The target is the core-binding (CB) domain of the tyrosine recombinase XerC from Chlamydia pneumoniae.

Target sequence: MIASIYSFLDYLKMVKSASPHTLRNYCLDLNGLKIFLEERGNLAPSSPLQLATEKRKVSELPFSLFTKEHVRMYIAKLIENGKAKRTIKRCLSSIKSFAHYCV

Starting antibody Fv, numbered sequentially along each chain: VH: EVQLVQSGAEVKKPGSSVKVSCKASGGNFSRLAISWVRQAPGQGLEWMGGILIIIDDINYAQKFQGRVTITADESTSTAYMELSSLRSEDTAVYYCARAEMSTRGGSSYLASWGQGTLVTVSS VL: NFMLTQPHSVSESPGKTVTISCTRSSGSIGSNFVYWYQQRPGSAPTTVIYRNSERPSGVPDRFSGSIDSSSNSASLTISGLKTEDEADYYCQSQEENFTNLVFGGGTKLTVL

Computed backbone of the complex, before any changes:
Amino acid sequence: MIASIYSFLDYLKMVKSASPHTLRNYCLDLNGLKIFLEERGNLAPSSPLQLATEKRKVSELPFSLFTKEHVRMYIAKLIENGKAKRTIKRCLSSIKSFAHYCV
Amino acid sequence: EVQLVQSGAEVKKPGSSVKVSCKASGGNFSRLAISWVRQAPGQGLEWMGGILIIIDDINYAQKFQGRVTITADESTSTAYMELSSLRSEDTAVYYCARAEMSTRGGSSYLASWGQGTLVTVSS
Amino acid sequence: NFMLTQPHSVSESPGKTVTISCTRSSGSIGSNFVYWYQQRPGSAPTTVIYRNSERPSGVPDRFSGSIDSSSNSASLTISGLKTEDEADYYCQSQEENFTNLVFGGGTKLTVL
Repeated sequence: MIASIYSFLDYLKMVKSASPHTLRNYCLDLNGLKIFLEERGNLAPSSPLQLATEKRKVSELPFSLFTKEHVRMYIAKLIENGKAKRTIKRCLSSIKSFAHYCV
Repeated sequence: EVQLVQSGAEVKKPGSSVKVSCKASGGNFSRLAISWVRQAPGQGLEWMGGILIIIDDINYAQKFQGRVTITADESTSTAYMELSSLRSEDTAVYYCARAEMSTRGGSSYLASWGQGTLVTVSS
Repeated sequence: NFMLTQPHSVSESPGKTVTISCTRSSGSIGSNFVYWYQQRPGSAPTTVIYRNSERPSGVPDRFSGSIDSSSNSASLTISGLKTEDEADYYCQSQEENFTNLVFGGGTKLTVL
């Protein structure tokens, strides 16, 4: 899964000409999901997602953990933590865009 | 504390539709999860579907798929359930309830309930 | 999806203890939390047990909940029965968060 996230971020940069600000937001939002799914799967925490290619580390995160149910649980966690409505909607949009890219 | 107030009782003919409203107060409506549950006279509770409003995530019980429509209007803090192609078997009290979602292992429960709306389907 | 099976009715005398069972048809009872609701005639349900065994504020400590993985069931136990406990009781669970909420068929408790 992590390698696919980096492929998606590179696609946004090189094919869609996404701004640095947009790329930072996608990276931030997908990193939050990554941490949640690692915890959900009882996996050891891995390195945070990095935009800088030379800082990237790819670890294993099974796509079997990337389910509609687990995304709903992550959204519920964001609500419980008091995140702003705009932040939650942006995060979900980033997740949906990544999911669409992976199809 | 979130309070849920439902629309009044309705009498309907077979083949028509009913739309029950559920107005929320005392909380942030966009952060709510609203479920719809019905209870036929002398029968048990039956989940119909629900909505997680903030992300517009709507789910229906398989039994009602194609007949039920759940919506929410954030401007009026009101959720709606519409049931079409009514039959006499749809005579029931219809409840809205605030679901409290679990972040730890999947189950949610219905923390606050509306007063119920009696829908009678008769010829 | 799974079903939750409850006895149709139970009865017991005031001051005694009653246990209402809730058996899950497929998957483990321990995979998801079980909730219990009390419903009096003409009223909306109210929660008496949440997260298998926890009591909401205002629910007497004579109400308790438990899980038994060997029988794949949950139980609501009411000790020191009072006539005011006469009501319908429903267990509830689900497989996915906010989707496919499953209620037991309900149990009518009579206090003789």

All structures and binding outcomes described here were predicted by a model, and none was measured.

## Mutant 1: VH D57N

VH D57N, in CDR-H2, was computed to be unfavorable relative to the starting design. The aspartate had rested against target R72 and formed a salt bridge with it. Asparagine is similar in size but neutral, which suggests that the charge mattered, although the mutant could not be placed reliably on the target. The starting design remained the current lead.

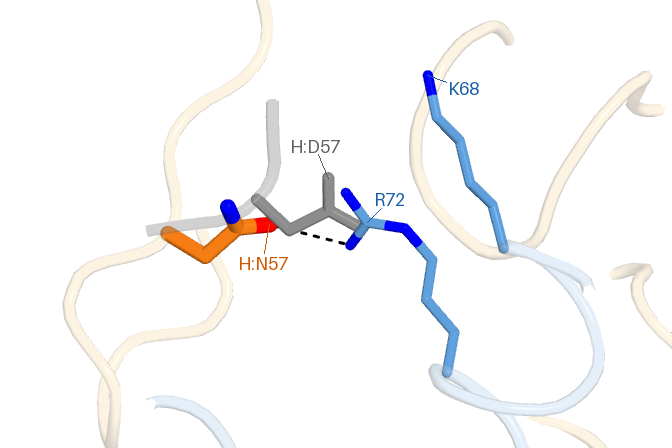
VH D57N near target K68 and R72, with the old side chain in gray, the new one in orange and target residues in blue. Each close-up shows one of several predicted models, with close polar atoms joined by dashes; the text counts only contacts that most of the models share.

## Mutant 2: VL E96N

In CDR-L3, VL E96N was computed to be roughly neutral and was not kept. The glutamate had sat near another negative charge, target E69, whereas asparagine made no lasting contact. Removing a possible repulsion apparently gained little here.

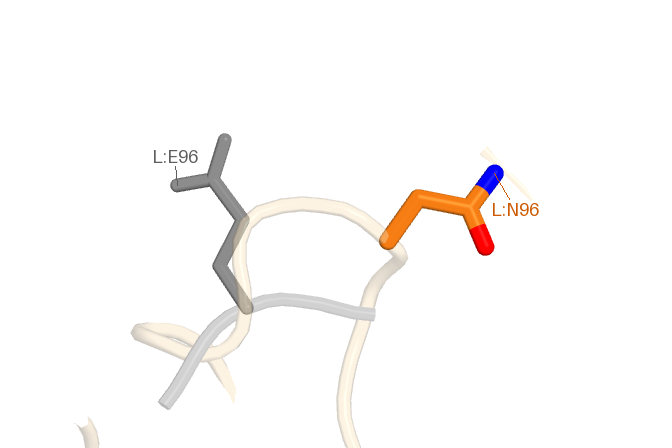
VL E96N, with the old binder laid onto the new pose and no target residue near enough to draw.

## Mutant 3: VH T103W

The CDR-H3 mutation VH T103W was computed to be favorable. Threonine had touched target A76 and K77 and hydrogen-bonded to E80. Tryptophan preserved these interactions and also lay against target F36, M73 and E80. Its broad indole ring probably helped by covering more nonpolar helix surface while still offering a hydrogen bond donor. This mutant became the current lead.

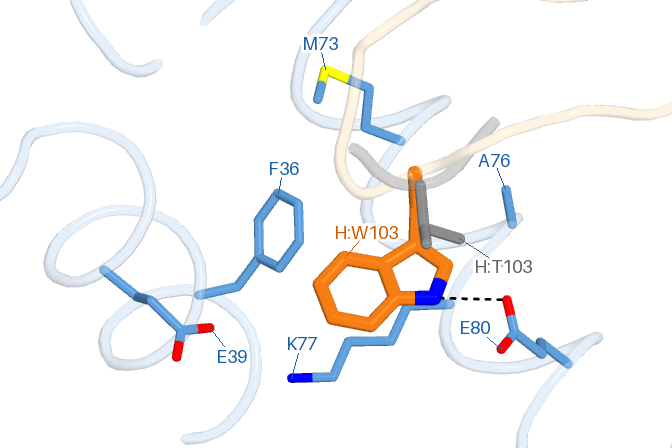
VH T103W with target F36, E39, M73, A76, K77 and E80.

## Mutant 4: VH R104G

One position along, VH R104G was computed to be strongly unfavorable and was discarded. The arginine had used its backbone to hydrogen-bond to target R40, and the mutant had no dependable binding pose. Glycine retains those backbone groups, so the contact alone did not explain the loss. Its greater flexibility may have unsettled the shape of CDR-H3.

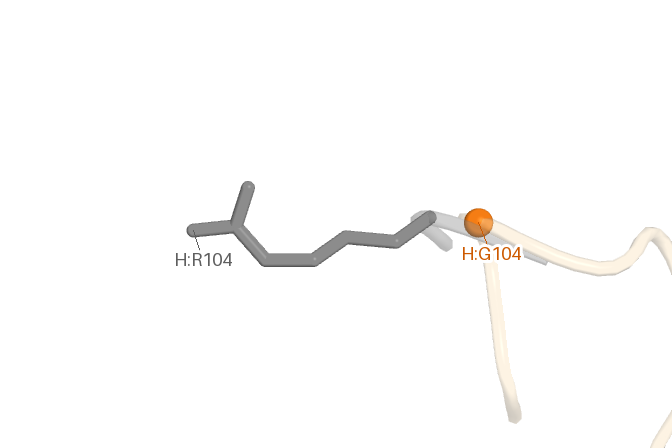
VH R104G, with no target residue close enough to be shown.

## Mutant 5: VH I54W

VH I54W, in CDR-H2, was computed to be strongly unfavorable. Isoleucine had nestled against target I79 and K85, a reminder that the hydrocarbon stem of a lysine can serve as a nonpolar surface. With tryptophan, the placement of the binder was uncertain. The ring may have been too bulky for this site, and the current lead kept its isoleucine.

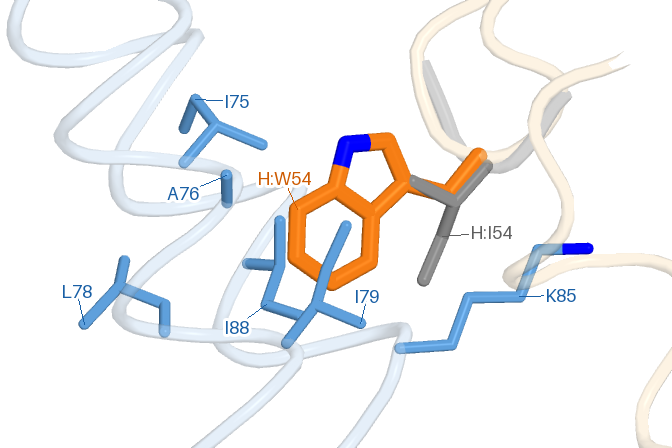
VH I54W laid onto the earlier design's pose, with target I75, A76, L78, I79, K85 and I88.

## Mutant 6: VL N97F

The effect of VL N97F, in CDR-L3, was computed to be favorable. Asparagine had touched only target E69. Phenylalanine spread across target E69, R72, M73 and A76, and its backbone hydrogen-bonded to E69. Nearby, VL E96 came against target E69, while VL F98 lost contact with target R72 and M73. The new ring seems to have covered this helix face better than its neighbor had. The mutation joined VH T103W in the current lead.

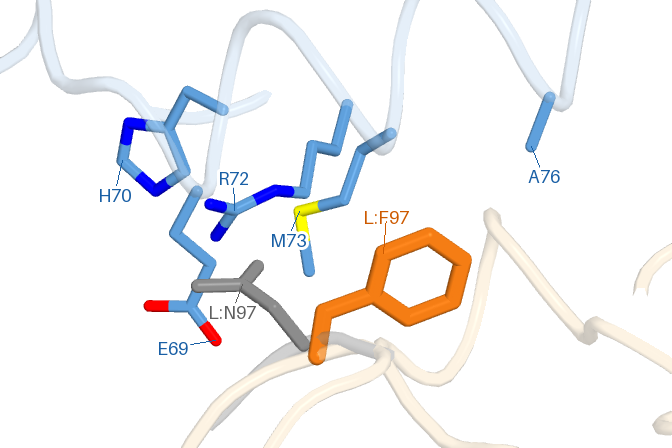
VL N97F with target E69, H70, R72, M73 and A76.

## Mutant 7: VH I54Y

VH I54Y was computed to be strongly unfavorable and was set aside. Tyrosine kept the contacts with target I79 and K85, added I88 and hydrogen-bonded to the K83 backbone, but the binder shifted. VH R31 lost its own bond to that backbone, VH I55 moved from target I75 and L92 to I88 and K89, and VH D57 gained a salt bridge with target K96. The new contacts probably did not repay the disruption of making room for a ring.

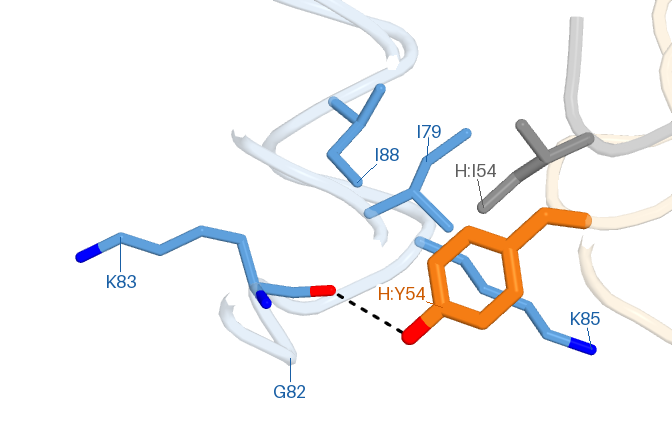
VH I54Y with target I79, G82, K83, K85 and I88.

## Mutant 8: VH I55F

At the adjacent CDR-H2 position, VH I55F was computed to be strongly unfavorable. Isoleucine had fitted against two aliphatic side chains, target I75 and L92, while phenylalanine gave no trustworthy pose. Because both residues are hydrophobic, size or shape was the likelier problem. The current lead was unchanged.

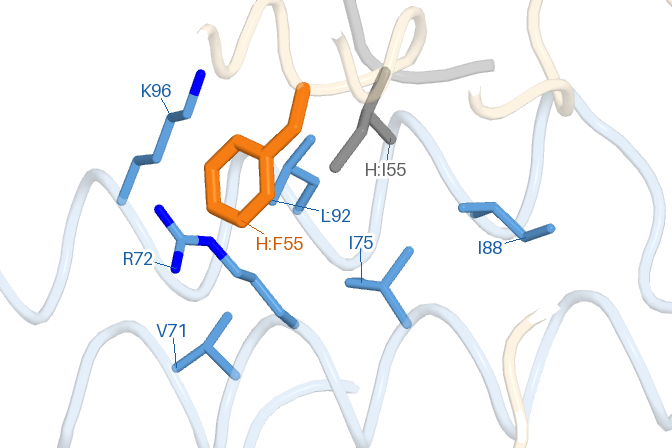
VH I55F with target V71, R72, I75, I88, L92 and K96.

## Mutant 9: VL F97D

VL F97D was computed to be unfavorable. Aspartate gave up the ring's contacts with target R72, M73 and A76 and the backbone hydrogen bond to E69. It still touched target E69, bringing two negative charges together. VL E96 left that residue for a salt bridge with target R40, and VL F98 returned to target R72. Lost coverage and repulsion plausibly outweighed these gains, and phenylalanine was retained.

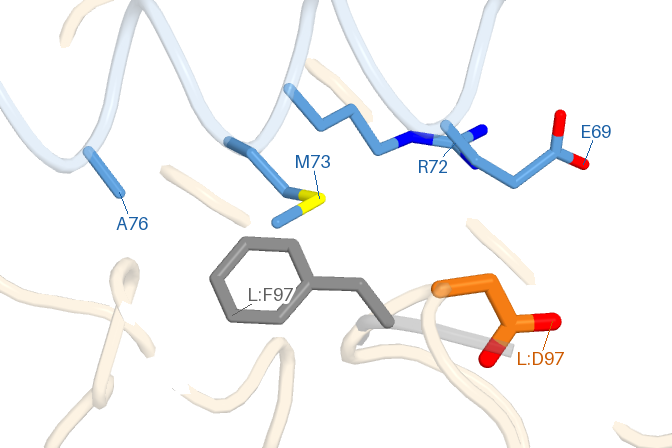
VL F97D with target E69, R72, M73 and A76.

## Mutant 10: VH I54N

The mutation VH I54N was computed to be strongly unfavorable and was dropped. Asparagine touched target I79 and I88 in place of I79 and K85, and VH R31 gained a contact with target G82. Excess bulk could hardly explain this result. Together with the tryptophan and tyrosine mutants, it suggested that the site preferred a side chain that was both compact and nonpolar.

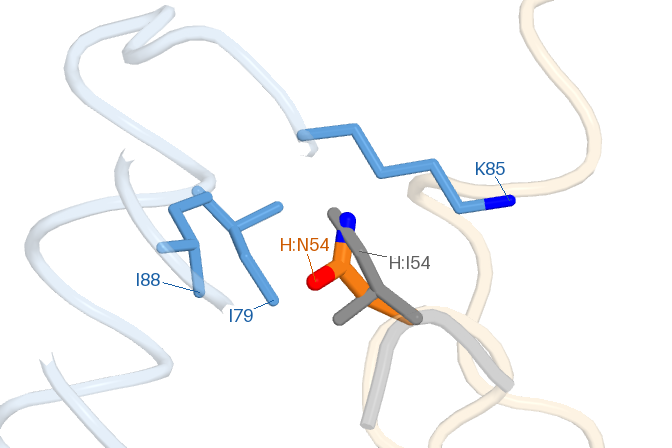
VH I54N with target I79, K85 and I88.

## Mutant 11: VH W103S

VH W103S was computed to be unfavorable. Serine still met target A76 and K77 and hydrogen-bonded to E80 through both side chain and backbone, but it could not reach F36 or M73. VL E96 also lost contact with target E69. An extra hydrogen bond apparently could not replace the nonpolar surface covered by tryptophan, which stayed in the current lead.

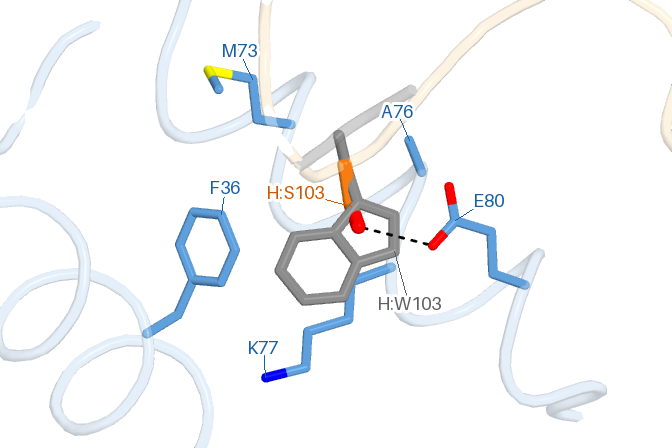
VH W103S with target F36, M73, A76, K77 and E80.

## Mutant 12: VH R31I

In CDR-H1, VH R31I was computed to be unfavorable and was not adopted. Isoleucine preserved the contact with target I79 but could not supply arginine's hydrogen bond to the target K83 backbone. VH L52 and I54 both lost touch with target I79, while VH I54 met target I88 and K89 and VH S30 met target K85. The arginine may therefore have helped to position neighboring CDR-H2.

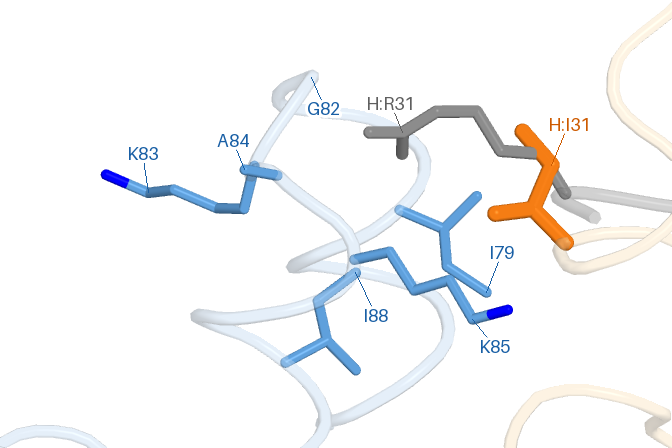
VH R31I with target I79, G82, K83, A84, K85 and I88.

## Mutant 13: VL F98L

VL F98L, in CDR-L3, was computed to be favorable. The phenylalanine had no persistent target contact in the current lead, and leucine only grazed target R72. Elsewhere, VH M101 lost contact with target A76. These changes did not explain the gain, although a smaller neighbor may have let VL F97 settle more easily. The mutation was carried into the current lead alongside VH T103W and VL N97F.

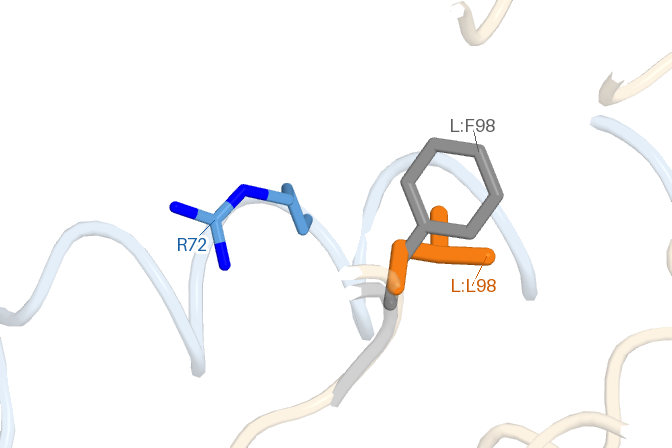
VL F98L beside target R72.

## Mutant 14: VH W103S

Repeated with VL L98 present, VH W103S was again computed to be unfavorable. As before, serine made an additional backbone hydrogen bond to target E80 but left F36 and M73 behind. VH M101 regained contact with target A76, evidently without making up the difference. The agreement across backgrounds supported a role for the large ring, which was kept.

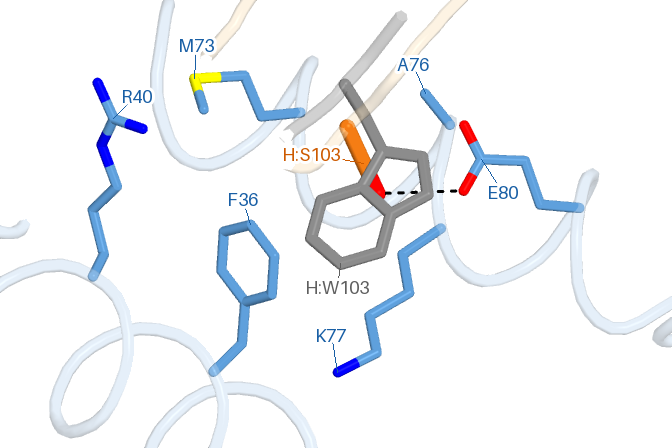
VH W103S with target F36, R40, M73, A76, K77 and E80.

## Mutant 15: VH I55V

VH I55V was computed to be about neutral. Valine, one carbon smaller but similarly branched, touched target I75 and L92 just as isoleucine had. The site seemed to tolerate modest trimming that preserved these aliphatic contacts. The current lead continued with isoleucine.

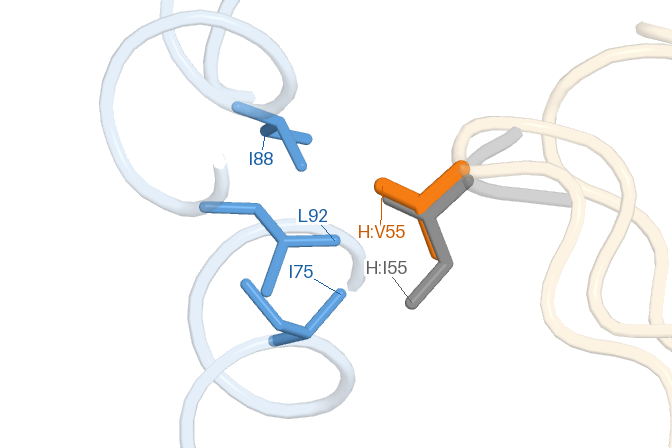
VH I55V with target I75, I88 and L92.

## Mutant 16: VH I55F

On the background containing VL L98, VH I55F was computed to be unfavorable and was not kept. Phenylalanine retained target L92 but left I75, reaching V71, R72 and K96 and making a backbone hydrogen bond to K96. VH I54 exchanged target I79 for K89, while VH D57 and E74 gained salt bridges with target K68 and K89, respectively. The ring probably displaced CDR-H2 from its hydrophobic seat, at a cost that the added charge pairs did not cover.

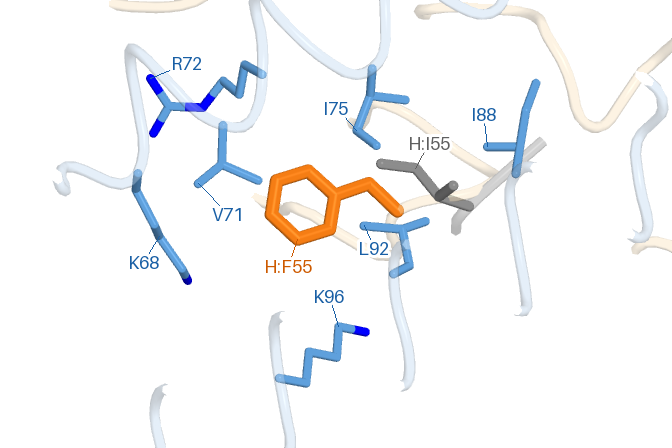
VH I55F with target K68, V71, R72, I75, I88, L92 and K96.

## Mutant 17: VH W103R

VH W103R was computed to be unfavorable. Arginine lay against target E80 and formed a salt bridge with it, but gave up F36, M73, A76 and K77. VH R104 lost its backbone hydrogen bond to target R40, while VH M101 recovered contact with target A76. Pairing one charge appeared to be worth less than covering the whole patch, and the current lead kept tryptophan.

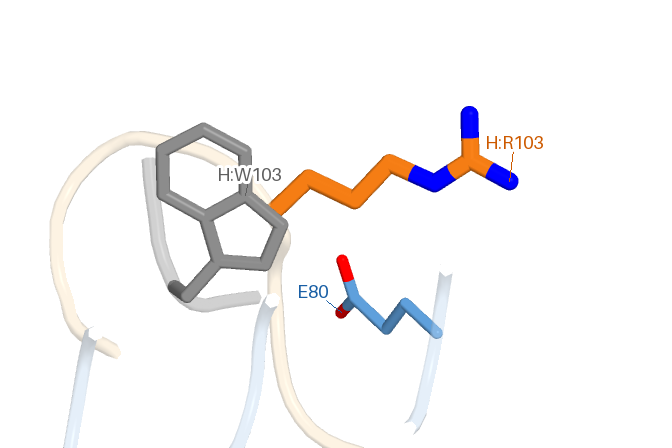
VH W103R beside target E80, with the old binder laid onto the new pose.

## What the predictions favored

The best design overall was mutant 13, which carried VH T103W, VL N97F and VL F98L. Relative to the start, this combination was computed to be strongly favorable, and its interface was predicted with confidence.

Final sequence: VH: EVQLVQSGAEVKKPGSSVKVSCKASGGNFSRLAISWVRQAPGQGLEWMGGILIIIDDINYAQKFQGRVTITADESTSTAYMELSSLRSEDTAVYYCARAEMSWRGGSSYLASWGQGTLVTVSS VL: NFMLTQPHSVSESPGKTVTISCTRSSGSIGSNFVYWYQQRPGSAPTTVIYRNSERPSGVPDRFSGSIDSSSNSASLTISGLKTEDEADYYCQSQEEFLTNLVFGGGTKLTVL

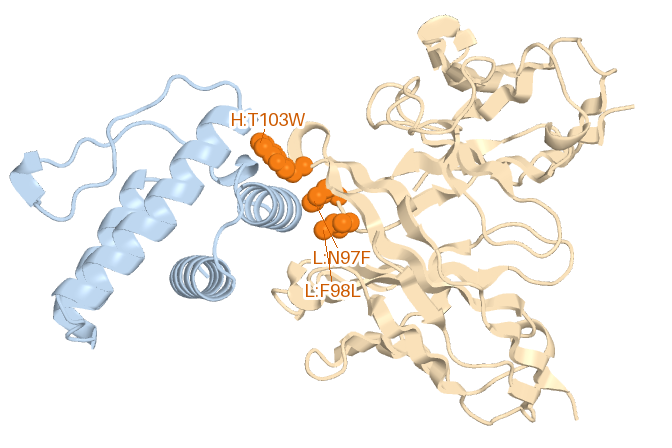
The whole final complex, with the target in pale blue, the binder in pale orange and side chains that differ from the start as orange spheres.

The predictions favored large aromatic side chains on the helical surface around target M73 and A76. VH W103 covered it from target F36 to E80, with a hydrogen bond to E80, and VL F97 extended the coverage to target E69 and R72. Smaller polar or charged residues fared worse at both positions. Beside them, VL position 98 did better with leucine than with phenylalanine.

The patch around target I75, I79, I88 and L92 favored compact aliphatic residues: isoleucine at VH position 54, and isoleucine or valine at VH position 55. Around these patches, the predictions supported keeping VH D57 opposite target R72, VH R31 at the target K83 backbone, and VH R104, whose backbone bonded to target R40. VH S30, L52 and E74 also contacted the target but were never varied.

For predicted binding, the changes to avoid were aromatic rings at VH positions 54 and 55, a polar residue at VH position 54, glycine at VH position 104, and trading well-fitted nonpolar contact for an extra hydrogen bond or salt bridge.